# Reshaping a minibinder against a Campylobacter hemagglutinin domain

The starting design is a 63-residue minibinder, modelled with its second and third strands paired against strands of its target, a filamentous hemagglutinin N-terminal domain-containing protein from Campylobacter. None of these binders was made or assayed; all structures and binding effects are predictions.

Target sequence: MGQNHVIQWGGGFNIAQGESVNFTTSGKNYLNIVYHKDASKIDGALNGGNNNIFLVNPMGVLIGQTGTITAGKFVASTTPLNDENVKTF

Starting binder: SEEEFEFEVPDDEASHRRVRRVFRELGLSPVPDKFEAEEDSELDLEMVRRGRRYRFRFRLRKA

Predicted starting complex, target first:
């Protein structure tokens, strides 16, 4: 299955109130790996459609009172990844 | 208003650097740093900021 994508976010991954990040392809698994000193703060909209969205940030993922998440599946994780974890997500 | 961008993104640093530069010049965040895909594919990403819609199509090429 060639349906998996890994996106690395070297400057962090945050969505402010009133903003959105939309994954508009369909039927994909997206592994978002964040390499930053701060937690990811989701105060706006993360719209995954019918994609499965994984957001990994060892510093944490904080979904705020104004944040919304829609996706086929959404998984937030603080578990650091190694080669085996990336292959099995 | 709406802006559209298309990228050819072979799996090399120069291509990833080009994407980062465009996002920085547009003042967009978060900024994708690297894409990895197991096969040639298309990834559509959209960001909405201050009433503007930025649509990106990344044509990923994997050797």
């Amino acid at each position: 299955m060639g349906q998996n994508h890994v996106i690395q976010w070297g400057g962090g991954f945050n969505i402010a109130q009133g903003e959105s990040v939309n994954f508009t392809t369909s039927g994909k698994n997206y592994l978002n790996i964040v390499y930053h000193k701060d937690a990811s703060k989701i105060d706006g909209a993360l719209n995954g459609g019918n994609n499965n969205i994984f957001l990994v940030n060892p510093m944490g993922v904080l979904i705020g009172q104004t944040g919304t998440i829609t996706a086929g599946k959404f998984v937030a994780s603080t578990t650091p990844l190694n080669d085996e974890n990336v292959k099995t997500f | 208003s709406e802006e559209e961008f298309e990228f050819e993104v072979p799996d090399d640093e120069a291509s990833h650097r080009r994407v980062r530069r465009v996002f920085r010049e547009l003042g967009l965040s978060p900024v994708p740093d690297k894409f990895e895909a197991e096969e040639d594919s298309e990834l559509d990403l959209e960001m909405v900021r201050r009433g503007r819609r930025y649509r990106f199509r990344f044509r990923l090429r994997k050797a």

Along strand 2 and the loop after it, binder D33, K34 and E36 form backbone hydrogen bonds with target Q8 and V6. Along strand 3, binder D44, E46 and V48 do the same with target T24, N22 and S20. Binder F35, L43, L45 and M47 cover a largely hydrophobic surface that includes target I7, W9, V21 and F23. In the loop before strand 2, binder P30 and P32 rest on target W9, while at the end of strand 3, binder R49 forms a salt bridge with target E19.

Each variant below mutates the running best, initially the starting design, and is compared with it.

## Strand 2 and its flanking loops

Variant 1, D33→F + E39→F, is predicted to bind worse. F33 keeps the backbone pairing with target Q8 but gives up the aspartate's packing against target W9 and G10, and F39 finds no lasting partner from its loop. Binder E36 and D44 also lose hydrogen bonds to target Q8 and T25, respectively. Neither new ring appears to gain the burial that would make it useful.

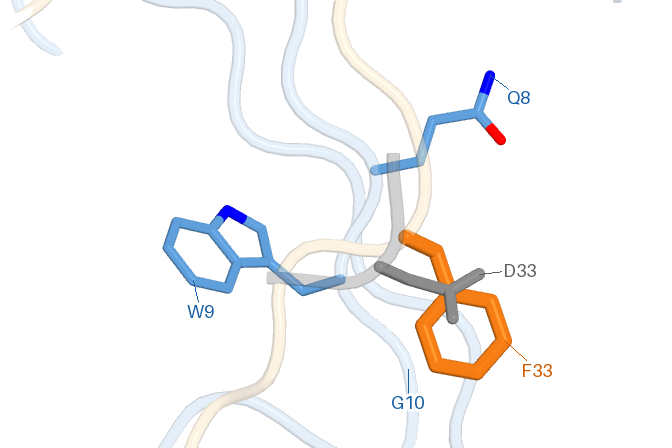
D33→F beside target Q8, W9 and G10, with the old side chain in gray, the new one in orange and target residues in blue. Only one of the repeated predictions is pictured each time, with dashes for its possible hydrogen bonds; the text counts only contacts that most of the models share.

Variant 2 combines D33→M + L45→K and gives a large predicted loss. It has no reliable bound position, so its contacts cannot be read. Binder L45 had rested on target F23, where a charged lysine would plausibly be costly to bury, though the methionine may contribute too.

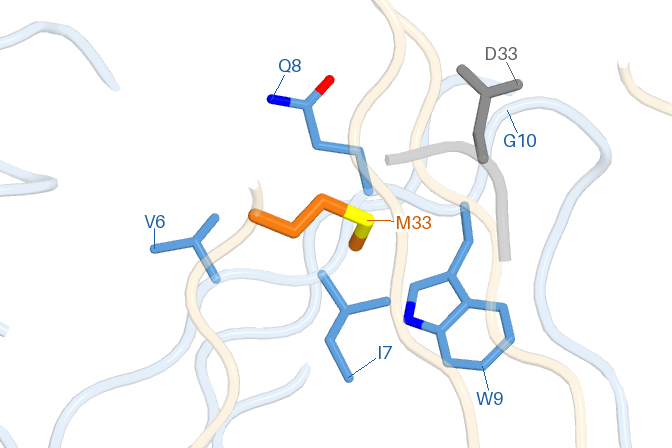
D33→M overlaid on the earlier design's pose, with target V6 through G10.

Variant 3, S29→N + P30→A + E36→L + E38→P, is a better predicted binder. Where S29 had no lasting contact, N29 lies against target N14 and pairs with its backbone. A30 keeps target W9 and F13 but no longer reaches V21, and neighbouring binder V31 gains backbone hydrogen bonds to target G11 and G12. Removing the proline may let this loop settle along the target's glycines, although no mutation is isolated. L36 retains target V6 without the glutamate's hydrogen bond to target Q8, and P38 makes no stable contact. All four mutations enter the running best.

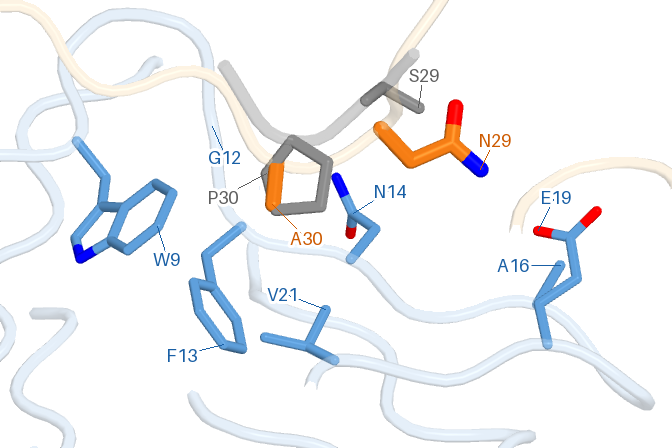
P30→A and S29→N among target residues including W9, F13 and N14.

## The paired strands and their hydrophobic face

With P32→L + E42→K + L43→F + E46→D, variant 4 is predicted to bind much worse. It cannot be placed on the target with confidence. In the running best, P32 leans on target W9 and L43 fits among target H5, I7 and Y30. A phenylalanine might crowd that site, but its effect cannot be separated from the other mutations.

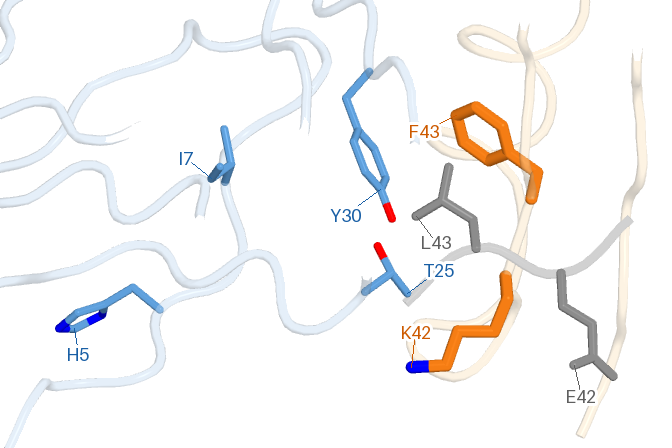
L43→F and E42→K near target H5, I7, T25 and Y30.

Variant 5, L36→F + L43→P + L45→H + R50→E, brings a large predicted loss. P43 only grazes target H5, abandoning I7 and Y30. H45 retains target F23 but not W9, which the leucine reaches in the running best. E50 loses a backbone hydrogen bond to target E19, while F36 keeps the contacts of L36. A reasonable inference is that proline and polar histidine give poorer hydrophobic cover than the leucines.

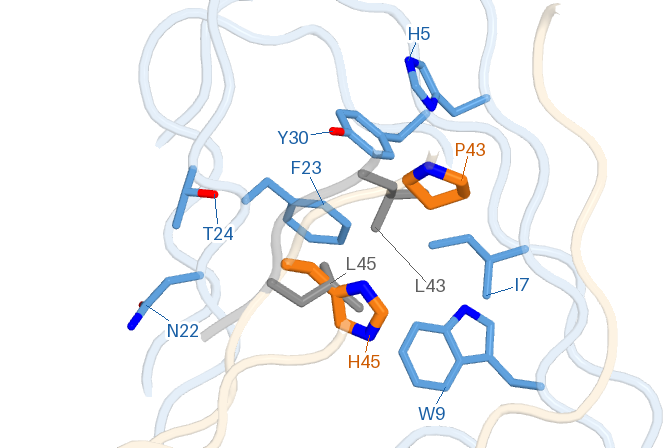
L45→H and L43→P with target residues including H5, I7, W9, F23 and Y30.

For variant 6, L36→F + E42→T + V48→L + R50→Y, predicted binding is about unchanged. F36 holds target V6 and extends to V86 in a target helix, whereas Y50 loses the hydrogen bond to target E19. T42 remains peripheral, and L48 preserves the backbone pairing with target S20. The effects may be small or may cancel; none of these mutations is carried forward.

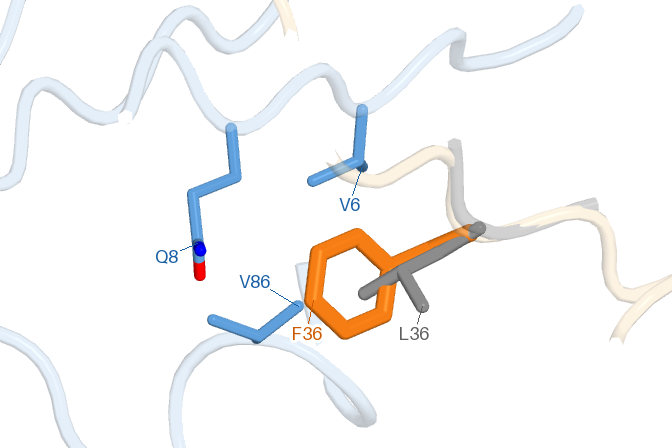
L36→F beside target V6, Q8 and V86.

Variant 7 carries K34→Y + D44→L + V48→L and is a far poorer predicted binder. No dependable complex emerges, leaving the cause unexplained by contacts. Binder K34 had paired with and lain against target Q8, while D44 only skimmed the target. Because V48→L also appears in the neutral variant 6, suspicion falls more on the other two mutations.

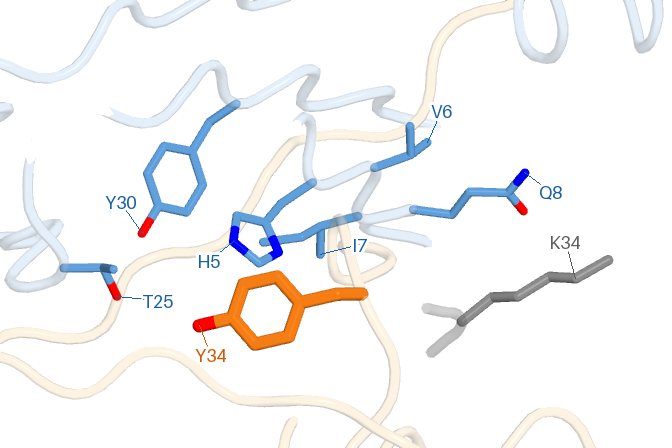
K34→Y superposed on the earlier design's pose, with target residues including V6, I7 and Q8.

Variant 8, A30→P + F35→A + L36→D + R49→L, is predicted to bind far worse. The binder shifts, and P30 meets target G11 and G12 instead of W9 and F13. Binder N29 and V31 lose their backbone bonds to target N14 and G11. A35 still touches target I7, but D36 no longer packs against target V6, and L49 forfeits the salt bridge to target E19. The damage is too widespread to assign to one mutation.

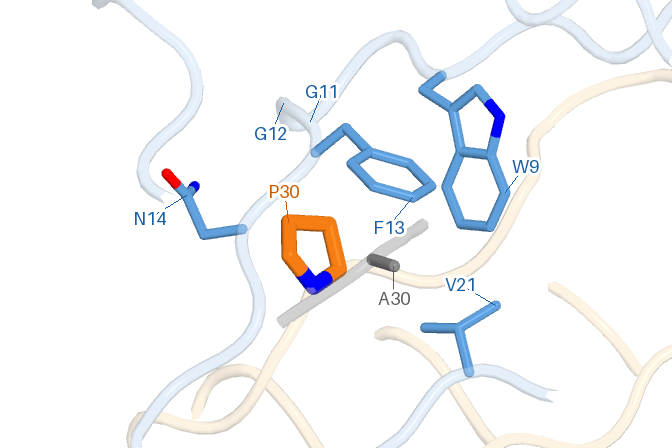
A30→P with target W9, G11 through N14, and V21.

## The strand ends

In variant 9, D44→P + R59→H yields a predicted gain. P44 settles against target T25, which the aspartate only brushed, and binder E46 gains a hydrogen bond to target N22 and contact with target T24. Target E19 gains a hydrogen bond from binder N29 and loses that from binder R50. H59, in strand 4, has no lasting target contact, just like the arginine. Proline therefore seems the likelier contributor, perhaps by stiffening a position that had already lost its backbone pairing. Both mutations join the running best.

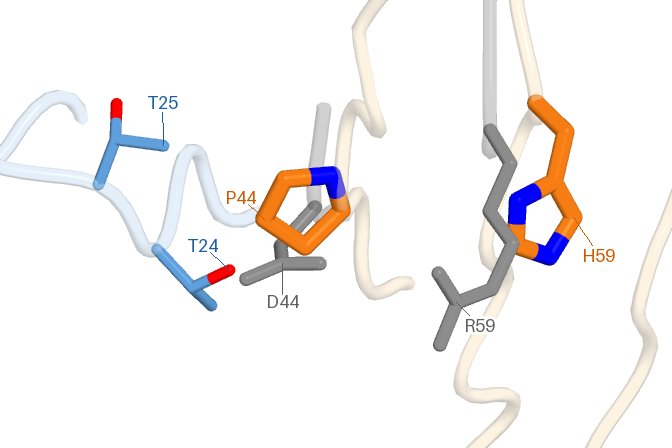
D44→P and R59→H, shown with target T24 and T25.

Variant 10, D33→S + L36→F + A37→P, is predicted to bind better. S33 preserves the aspartate's hydrogen bonds to the backbone of target Q8 and G10 and bonds further with Q8, suggesting that a small hydroxyl suits this strand edge. F36 adds target V86 to its contact with V6, although the same mutation brought no net gain in variant 6. P37 has no stable target contact but may steady the loop. The three mutations are carried forward together.

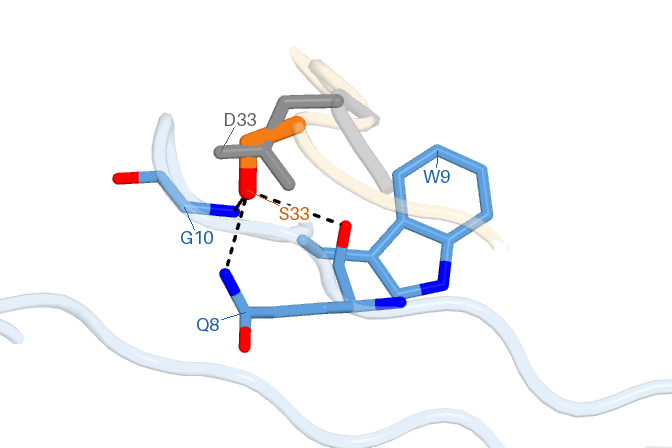
D33→S next to target Q8, W9 and G10.

## Side chains around target V6, I7 and W9

Variant 11 introduces F35→I + F36→D + M47→F + V48→S, with a large predicted loss. I35 still meets target I7, F47 still covers target W9 and V21, and S48 stays paired with target S20. D36, however, keeps only its backbone bond, leaving the side chains of target V6 and V86. Binder L43 also slips off target I7. As in variant 8, a short, charged residue at 36 seems poorly matched to a valine surface.

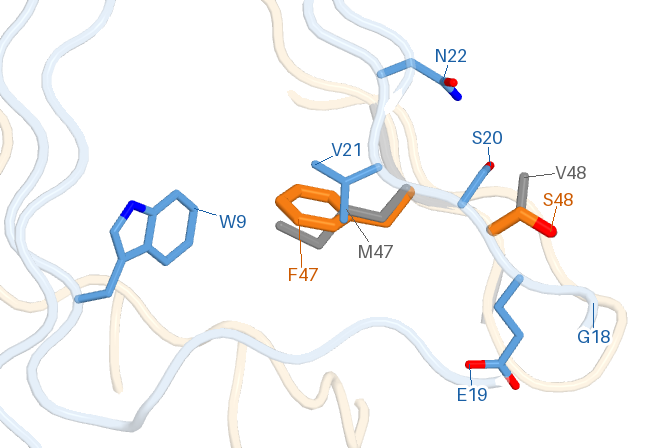
M47→F and V48→S with target W9 and G18 through N22.

Variant 12, K34→I + F36→L + L43→Y, is a much poorer predicted binder. I34 maintains the contacts with target Q8, but L36 falls short of target V86. Y43 gains a hydrogen bond to the backbone of target V6 while losing target Y30, and binder N29, S33 and R50 give up hydrogen bonding elsewhere. Taken with variant 4, this suggests that leucine fits position 43 better than an aromatic ring.

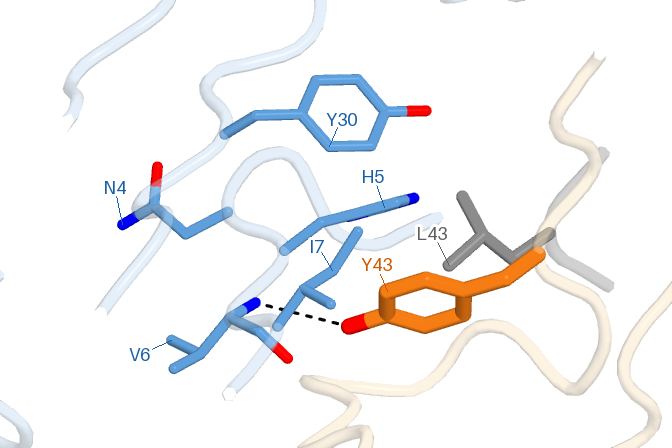
L43→Y among target N4 through I7 and Y30.

## The glycine-rich target loop and E19

The mutations A30→G + V31→Q + E39→S give variant 13 a large predicted loss. Q31 reproduces the valine's contacts with target G10 through G12, and S39 adds a hydrogen bond to target Q3. Binder G30, lacking a methyl group, now merely grazes target W9 and F13. Lost packing and a more flexible loop offer a plausible explanation.

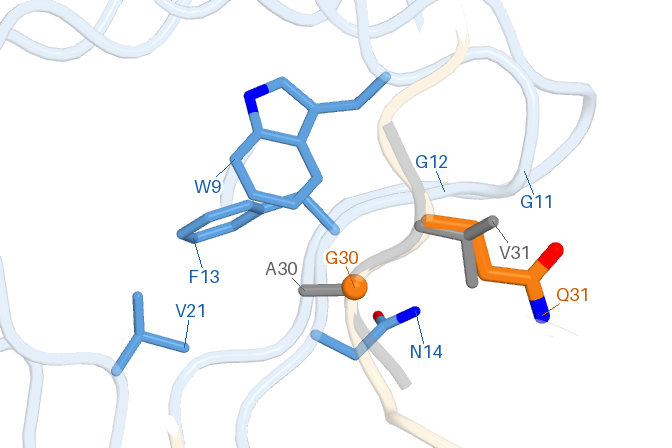
V31→Q and A30→G beside target W9, G11 through N14, and V21.

Variant 14, F35→M + R49→Y + R53→Y, is predicted to bind much worse. M35 makes only glancing contact with target I7, and binder L43 loses its hold on that residue too. Y49 lies against target E19 but lacks the charge for a salt bridge, while position 53 stays marginal. Either the looser packing or the missing charge pair could matter.

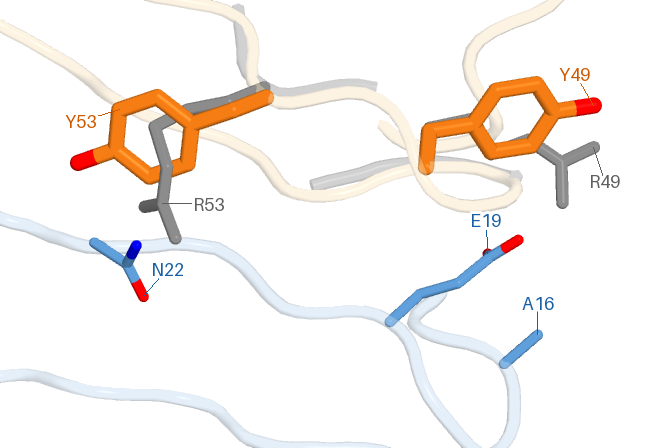
R49→Y and R53→Y near target A16, E19 and N22.

With A30→L + E46→K + R49→Y, variant 15 is a far poorer predicted binder. The binder moves on the target, and L30 meets target V21 in place of W9 and F13. Binder N29, K46 and Y49 come away from target N14, N22 and E19, respectively. Leucine may be too bulky for the alanine's niche, though the charge changes could also drive the shift.

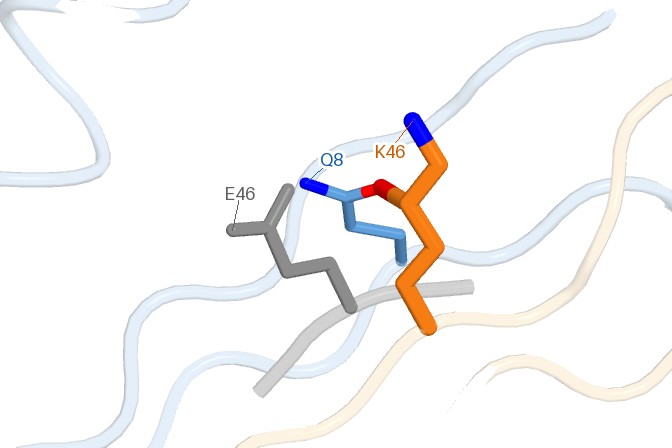
E46→K with target Q8, the old binder overlaid on the new pose.

## The aromatic pair at the end of strand 2

Variant 16, F35→Y + F36→L, produces a large predicted loss. Y35 remains on target I7, while L36 keeps target V6 and loses V86. Binder N29, S33 and R50 shed hydrogen bonds, although N29 and E46 form others. These modest changes do not fully explain the size of the loss; placing a tyrosine hydroxyl near a hydrophobic surface may add a cost.

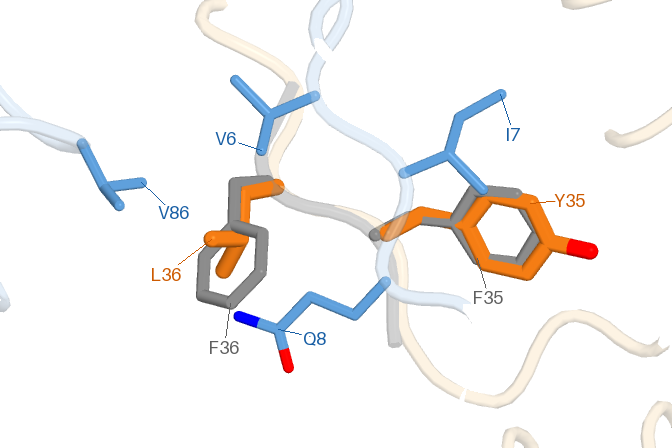
F36→L and F35→Y with target V6, I7, Q8 and V86.

## The whole interface

The overall best is variant 10, which has a confidently modelled interface and is predicted to bind far better than the starting design. Relative to that design, it carries S29→N + P30→A + D33→S + E36→F + A37→P + E38→P + D44→P + R59→H.

Final binder: SEEEFEFEVPDDEASHRRVRRVFRELGLNAVPSKFFPPEDSELPLEMVRRGRRYRFRFHLRKA

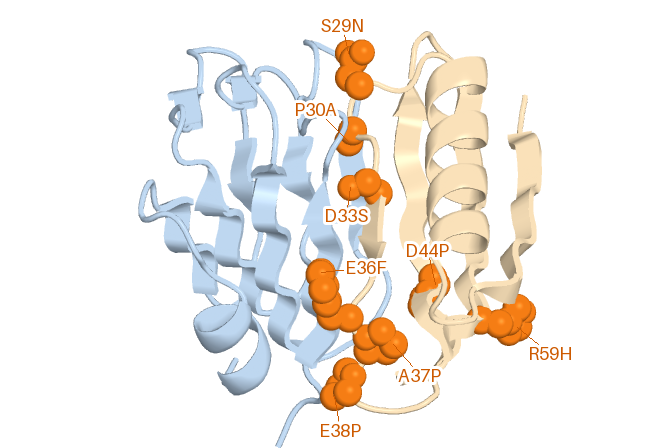
The final complex, with the target in pale blue, the binder in pale orange and side chains that differ from the start as orange spheres.

The predictions favor a binder that pairs its backbone with the target strands at V6 to Q8 and S20 to N22, and follows the target loop from G10 to N14. Since every variant changes several residues, the preferences at single positions are inferences. Along that loop, they point to compact binder side chains: asparagine at 29 against target N14, alanine at 30 against target W9 and F13, and serine at 33 hydrogen bonding with target Q8 and G10.

On the hydrophobic surface, the favored binder has phenylalanines at 35 and 36, covering target I7, V6 and V86. It keeps leucine at 43 among target H5, I7 and Y30, leucine at 45 on target F23, and P32 and M47 on target W9. At the margins, binder P44 suits target T25, and binder R49 supplies the positive charge opposite target E19.

The predictions disfavor combinations that put glycine, proline or leucine at binder position 30, a large hydrophobic residue at 33, a substitute for phenylalanine at 35, or aspartate at 36. They also argue against proline or an aromatic ring at 43, a polar or charged residue at 45, and an uncharged residue at 49.